Designing a minibinder against the RsiV family protein from Psychrobacter

The target is an RsiV family protein from Psychrobacter, and the chain used here may be one domain of it. The family is named after RsiV of Bacillus subtilis, an anti-sigma factor that senses lysozyme. Every structure and every statement about binding on this page comes from computation, not from experiment.

Target sequence: MLQSGKKPQVKALIYNAYKDWVKTVDKDVKNYEKNWPFTLSDNVTLTDKGIDIRYQHYAIAPYVYGMPVLSIPYDKLVGIIQPRFIPK

The binder is a 91-residue minibinder built from three helices.

Starting design: SKETQQAIQFFKDKVQKALDDGDLDALKNMRGDIKADIAALEADIAAAEAAGVGSAAAKQNLKDLKQLLKEVKKQLKLVKKKIRVVEKALN

Here is the predicted structure of the unmutated complex.
Amino acid sequence: MLQSGKKPQVKALIYNAYKDWVKTVDKDVKNYEKNWPFTLSDNVTLTDKGIDIRYQHYAIAPYVYGMPVLSIPYDKLVGIIQPRFIPK
Amino acid sequence: SKETQQAIQFFKDKVQKALDDGDLDALKNMRGDIKADIAALEADIAAAEAAGVGSAAAKQNLKDLKQLLKEVKKQLKLVKKKIRVVEKALN
Repeated sequence: MLQSGKKPQVKALIYNAYKDWVKTVDKDVKNYEKNWPFTLSDNVTLTDKGIDIRYQHYAIAPYVYGMPVLSIPYDKLVGIIQPRFIPK
Repeated sequence: SKETQQAIQFFKDKVQKALDDGDLDALKNMRGDIKADIAALEADIAAAEAAGVGSAAAKQNLKDLKQLLKEVKKQLKLVKKKIRVVEKALN
């Protein structure tokens, strides 16, 4: 799915989505990150709008927030994932 | 499930490290997280019991979280008491 050598770029996009997600559940990303640091997940799904990265309990959040899903829209994935995976 | 039990063990280890290190900022945040998790897990256990589904693993997890909360609260209370003693001695 990824173009060759693009793993650092996709990681940066996922980290931005993690920071956005943290803002939805906590006000202070820097403080949250100390206890619940960002990590990658291999549970990736293609949707009609982009990719979803799903996490197990306690991976990046306490139990109360369920199993978090981070989403990256396709317009941010141009040049990063292979074109055949982008709708249109 | 097995993945959920492994995840809770990682959380327990994280809390234990913060207790051992005396990391008060981490412990304050963990106290809030543990309280919220206890409430969520109690709700999930109640839903499982109403549905006639087994809840033994969830009840054990709840017991573990309650014990962690007790330990975190105890540590935070001890440090708060020590701070008051130092402040009184300086004044």

The site on the target is rich in aromatic residues. W36, P37, Q56, H57, Y58, A59 and P62 lie in loops, while N31, K34, N35, Y63 and V64 lie in helices. It therefore offers broad nonpolar faces, polar groups that can hydrogen-bond, and one positive charge at K34. The starting binder meets it mostly with helices 1 and 2. On helix 1, F11 rests against target W36 and Y58. On helix 2, D37 hydrogen-bonds to Y58 and to the backbone of Y63 and V64, and A36, A40 and L41 sit against Y63, V64 or both.

Each candidate below is built on the incumbent, the best design so far. It takes over only if it is predicted to be better; otherwise its mutations are dropped.

The first candidate carries K14V, on helix 1. In the starting design K14 hydrogen-bonds to the backbone of target N35. In comparison to the incumbent, the binder carrying K14V shows a large predicted gain in affinity for the target, and it becomes the new incumbent. V14 now lies against W36, F10 reaches Y58 and A59, and D23 forms a salt bridge with K34. A nonpolar side chain probably suits the face of W36, though the contacts gained elsewhere may matter as much.

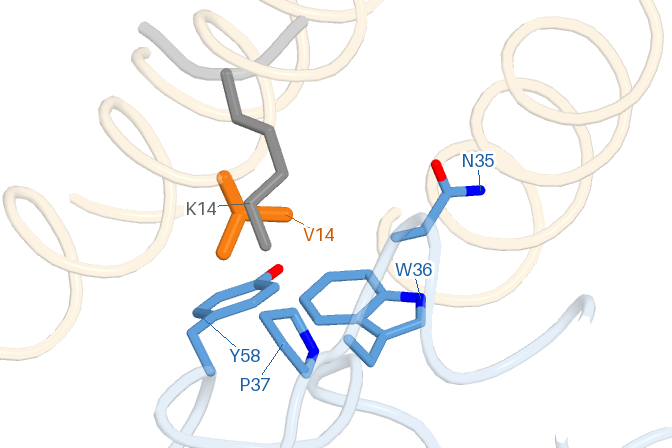
K14V in close-up, with the old side chain gray, the new one orange and target residues N35, W36, P37 and Y58 blue. Only one of the repeated predictions is pictured each time, with dashes for its possible hydrogen bonds; the description keeps to bonds found in a majority of the models.

The next candidate combines F11L on helix 1 with M30V, A40S and L41M on helix 2. In the incumbent, F11 touches Y58, M30 covers N35 and W36, A40 meets Y63 and V64, and L41 meets Y63. The four mutations leave a much weaker binder, by prediction. V30 has almost no contact left, just a trace at N35, and L68 on helix 3 loses Y58 and Y63. Valine is shorter than methionine, which may explain the gap at W36, but the four changes cannot be separated.

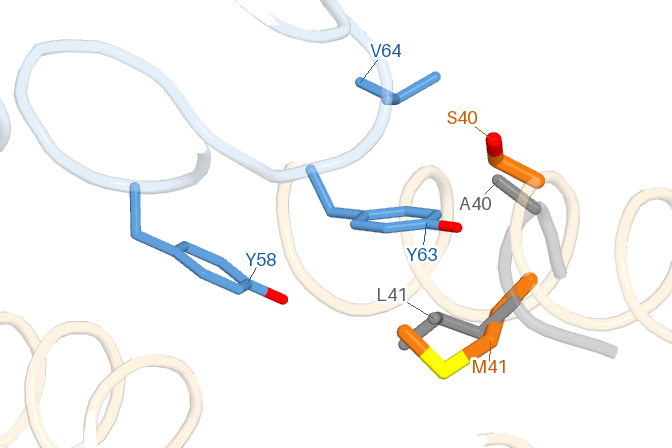
A40S and L41M in close-up, with target residues Y58, Y63 and V64.

D33W changes a helix 2 residue that hydrogen-bonds to W36 and touches P62. The D33W variant, set against the incumbent, is predicted to be an equivalent binder of the target. W33 spreads over Y32, N35, W36, P62 and Y65 and hydrogen-bonds to Y65. The wide aromatic contact may simply make up for the lost hydrogen bond to W36.

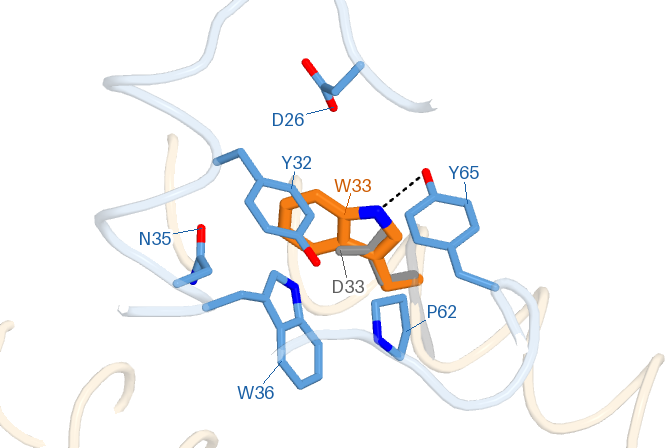
D33W in close-up, with target residues D26, Y32, N35, W36, P62 and Y65.

F11E puts a negative charge on helix 1 where F11 rests against Y58. In comparison to the incumbent, the binder carrying F11E shows no real change in predicted affinity. E11 still lies along Y58, so this spot seems not to depend on an aromatic ring.

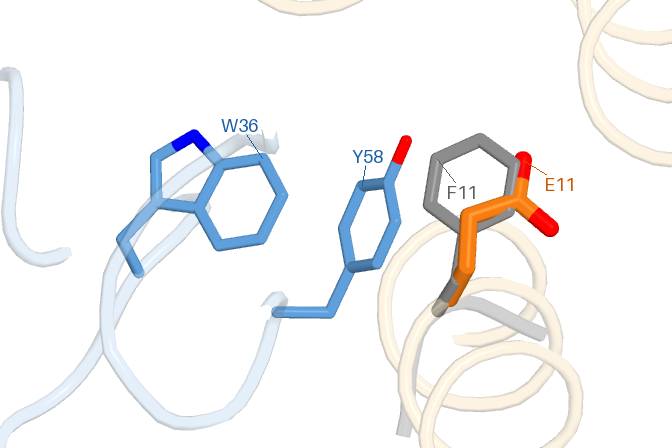
F11E in close-up, with target residues W36 and Y58.

Another candidate changes helix 1 at four places: Q6E, F10I, F11L and V14K, the last restoring the starting lysine. Q6 only grazes Q56, F10 covers Y58 and A59, F11 touches Y58, and V14 sits on W36. Together the mutations leave the binder far weaker, according to the model. E6 has no lasting contact and I10 loses A59, while K14 stays on W36. Elsewhere, the D23 salt bridge to K34 and the M30 contacts with N35 and W36 disappear. Isoleucine lacks the flat ring of phenylalanine, which may contribute, but no single mutation can be blamed.

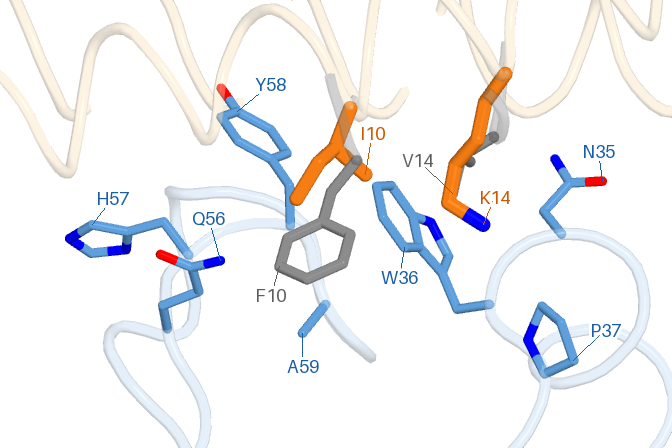
F10I and V14K in close-up, with target residues N35, W36, P37, Q56, H57, Y58 and A59.

M30R replaces the helix 2 methionine that covers N35 and W36. The M30R variant, set against the incumbent, is predicted to be a much weaker binder of the target. The model does not settle on a reliable placement, so no new contacts can be read. A likely reason is that a charged side chain is a poor substitute for a nonpolar one beside W36.

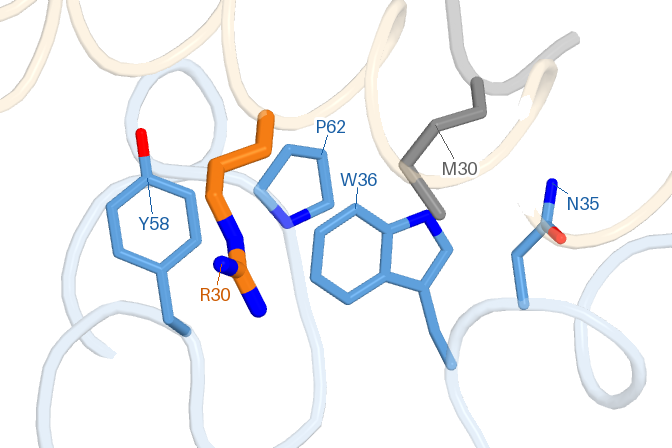
M30R in close-up, laid onto the earlier design's pose, with target residues N35, W36, Y58 and P62.

A7R, on helix 1, replaces a small residue that only brushes H57 and Y58. In comparison to the incumbent, the binder carrying A7R shows a clear loss of predicted affinity. R7 does gain contact with Y58, but D37 lets go of Y58 and D44 of Y63. The larger side chain may be disturbing its neighbors, so one added contact does not pay for those lost.

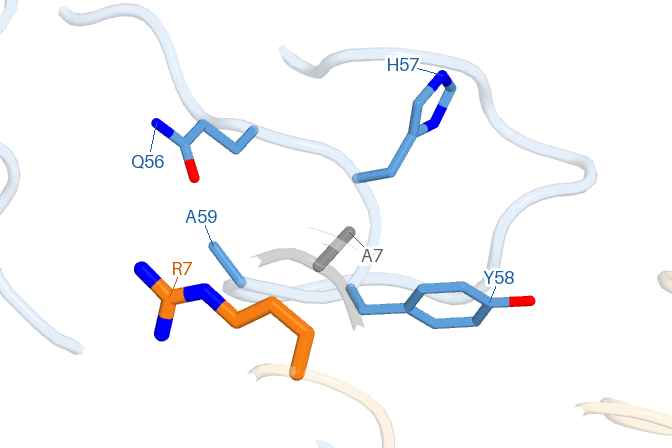
A7R in close-up, with target residues Q56, H57, Y58 and A59.

The following candidate carries E3Y and A7L on helix 1 with D33W and A40Y on helix 2. E3 grazes Q56, A7 brushes H57 and Y58, D33 hydrogen-bonds to W36 and touches P62, and A40 sits on Y63 and V64. This set leaves a far weaker binder in the prediction. L7 and W33 both gain contacts, and Y40 keeps Y63 and V64, yet D37 and L68 lose Y58 and D44 loses Y63. D33W alone made no difference, so the added bulk at the other positions is a likelier source of the trouble, though which one is unresolved.

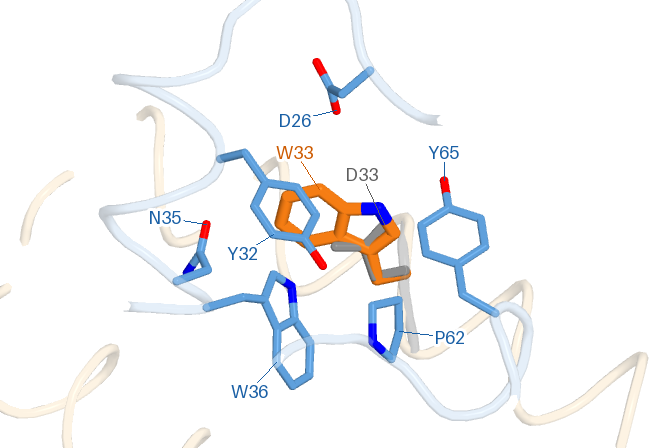
D33W, as carried in this candidate, in close-up with target residues D26, Y32, N35, W36, P62 and Y65.

V14L, M30H, D37S and A40V come together next. In the incumbent V14 sits on W36, M30 covers N35 and W36, and A40 meets Y63 and V64. D37 hydrogen-bonds to Y58 and the backbone of Y63 and V64, and also touches P62. The combined variant, set against the incumbent, is expected to be a much weaker binder of the target. No trustworthy placement emerges. Serine is shorter than aspartate and uncharged, which could cost the D37 contacts, but the group cannot be untangled.

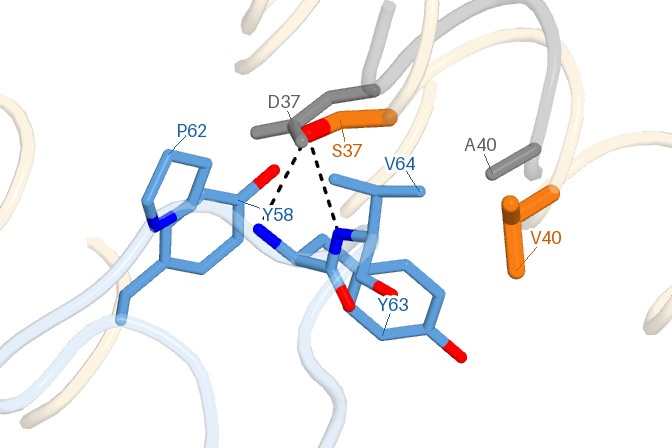
D37S and A40V in close-up, with target residues Y58, P62, Y63 and V64.

D37E tests the same helix 2 position alone, keeping the negative charge on a longer side chain. In comparison to the incumbent, the binder carrying D37E shows a large loss of modelled affinity. E37 retains the hydrogen bonds to Y58 and to the backbone of Y63 and V64. However, M30 loses W36, D33 loses P62, and D44 loses its hydrogen bond to Y63. The extra length probably upsets a close fit, so charge alone is not enough here.

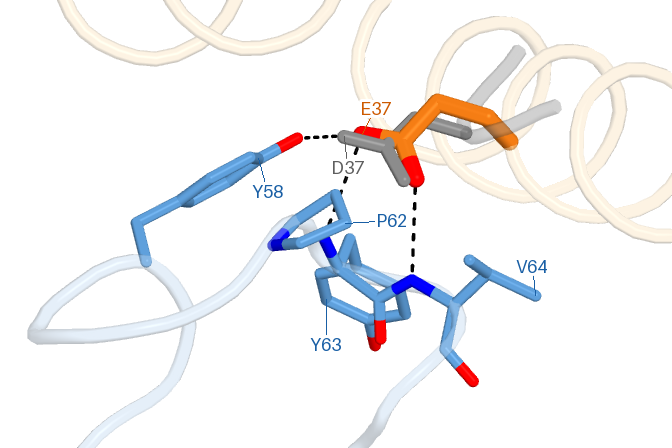
D37E in close-up, with target residues Y58, P62, Y63 and V64.

A7P, F10L and F11Y on helix 1 are joined by D23N in the loop that follows. A7 brushes H57 and Y58, F10 covers Y58 and A59, F11 touches Y58, and D23 holds K34 through a salt bridge. These mutations leave the binder about equally good, as predicted. L10 and Y11 both keep Y58, while N23 only grazes K34 because asparagine has no charge to offer. The contacts do not show what offsets that loss.

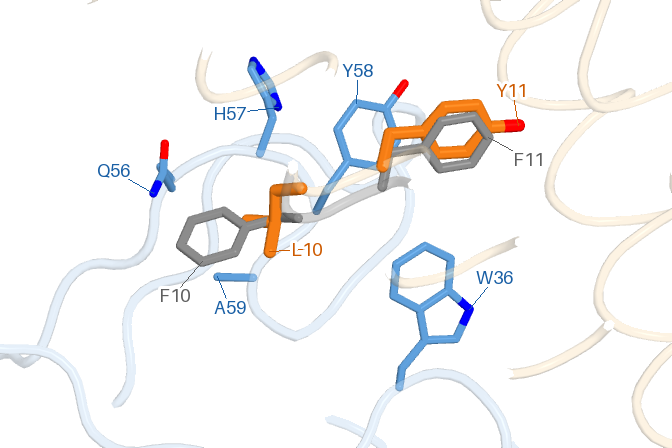
F10L and F11Y in close-up, with target residues W36, Q56, H57, Y58 and A59.

Another group of four brings Q6R and V14K on helix 1, A36N on helix 2 and L65Y on helix 3. Q6 grazes Q56, V14 sits on W36, A36 touches V64, and L65 barely meets Y63. The combined variant, set against the incumbent, is predicted to be a stronger binder of the target, and all four mutations are carried forward. R6 hydrogen-bonds to Q56. K14 lies on W36 and P37 and hydrogen-bonds to the backbone of Y58 and A59, and K17 does the same with the backbone of K34. N36 and Y65 make only faint contact. The longer polar side chains probably help by reaching hydrogen-bonding groups, but the credit belongs to the set.

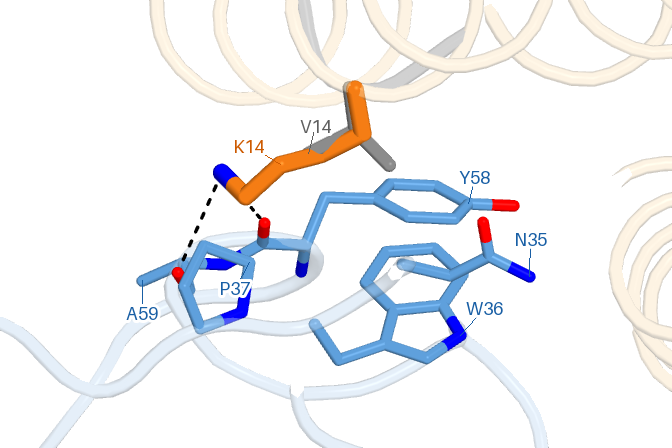
V14K in close-up, with target residues N35, W36, P37, Y58 and A59.

M30Y returns to the methionine over N35 and W36, now with an aromatic replacement. In comparison to the incumbent, the binder carrying M30Y shows a large loss of predicted affinity. The placement is again unreliable, so contacts give no explanation. Tyrosine is bulkier and more rigid than methionine, and may not fit the same space.

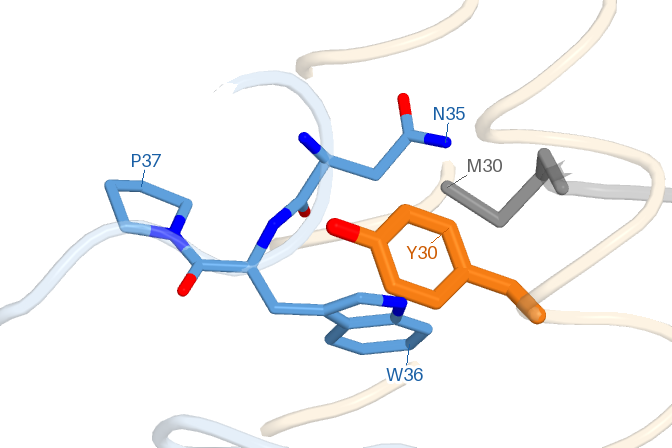
M30Y in close-up, laid onto the earlier design's pose, with target residues N35, W36 and P37.

D23Q removes the charge from the loop residue that forms a salt bridge with K34. The mutation leaves the binder far weaker in the model's estimate. No dependable pose is available. Losing the charge opposite K34 is a plausible cause but not a full one, since D23N sat in a group that held level.

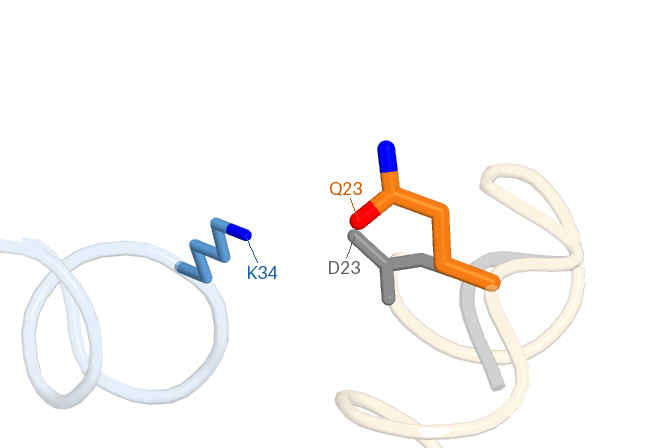
D23Q in close-up, laid onto the earlier design's pose, with target residue K34.

F10W and K17L on helix 1 are combined with A26V and L41A on helix 2. F10 covers Q56, Y58 and A59, K17 hydrogen-bonds to the backbone of K34, A26 makes a backbone hydrogen bond to N35, and L41 rests on Y63. The combined variant, set against the incumbent, is predicted to be a much weaker binder of the target. W10 loses Q56, L17 has no lasting contact, and V26 and A41 barely reach their former partners. Leucine cannot replace the hydrogen bond of K17, and alanine is too small to cover what L41 covered, but their shares are unknown.

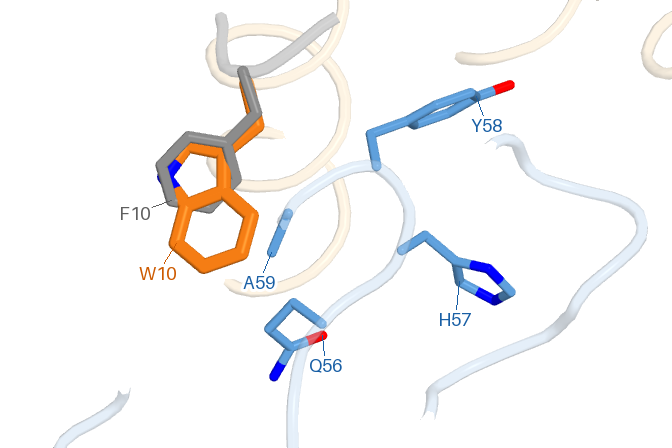
F10W in close-up, with target residues Q56, H57, Y58 and A59.

A40Y is now made alone, at the helix 2 alanine that sits on Y63 and V64. In comparison to the incumbent, the binder carrying A40Y shows a large loss of expected affinity. Y40 touches the same two residues, but R6 loses Q56, K14 loses its hydrogen bond to the Y58 backbone, and K17 loses the K34 backbone. The bulk of tyrosine may shift the binder slightly and cost it these polar contacts.

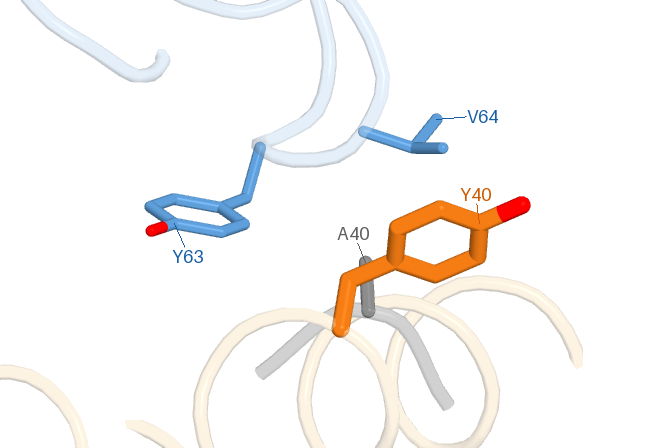
A40Y in close-up, with target residues Y63 and V64.

D37M replaces the aspartate that bonds to Y58 and the backbone of Y63 and V64 with a nonpolar side chain. The mutation leaves a far weaker binder, by prediction. There is no reliable pose to read. Methionine cannot supply the charge or the hydrogen bonds of aspartate, which probably accounts for much of the loss.

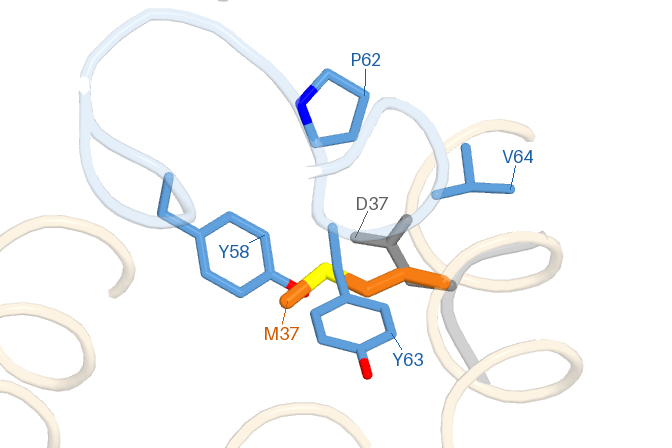
D37M in close-up, laid onto the earlier design's pose, with target residues Y58, P62, Y63 and V64.

The best design overall is therefore the incumbent that carries Q6R, V14K, A36N and L65Y. Because V14K restores the original lysine, it differs from the starting design only by Q6R, A36N and L65Y, and it is predicted to bind far better than that start.

Best design: SKETQRAIQFFKDKVQKALDDGDLDALKNMRGDIKNDIAALEADIAAAEAAGVGSAAAKQNLKDYKQLLKEVKKQLKLVKKKIRVVEKALN

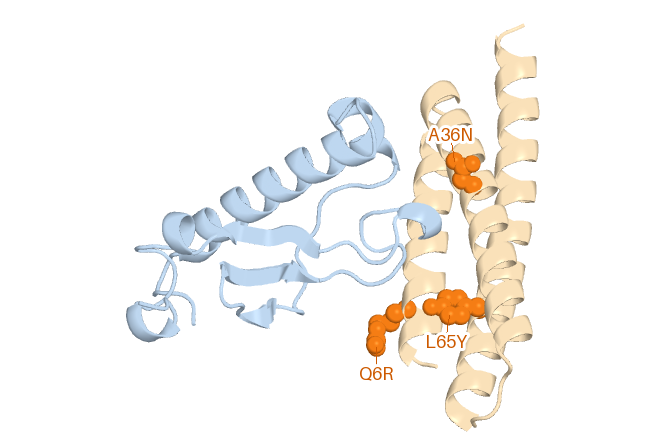
The whole complex, with the target pale blue, the binder pale orange and the side chains that differ from the start shown as orange spheres.

For this target, the predictions favor a binder that fits closely around Y58, Y63 and V64 and adds polar contacts at the edges. Position 37 is the most demanding: it wants aspartate, since glutamate and methionine each cost a great deal alone. Position 30 wants methionine over N35 and W36; arginine and tyrosine both fail there alone, and valine and histidine appear only in losing groups. Position 40 should stay small, as tyrosine is costly, and alanine is the safest choice at position 7, where arginine does harm.

Aspartate is the safer choice at position 23, facing K34, although the case is mixed: glutamine is costly alone, while asparagine is tolerated in one group. Position 14 accepts either valine or lysine, depending on its surroundings. Arginine at position 6 and lysine at position 17 offer hydrogen bonds to Q56 and the K34 backbone, but neither has been tested alone. Positions 11 and 33 look freer, since F11E and D33W each change little. Phenylalanine at 10 and leucine at 41 are reasonable to keep, though their replacements were tried only in groups. Above all, the predictions warn against judging a mutation by its own new contacts: A7R and A40Y both touch the target and still lose, as contacts elsewhere give way.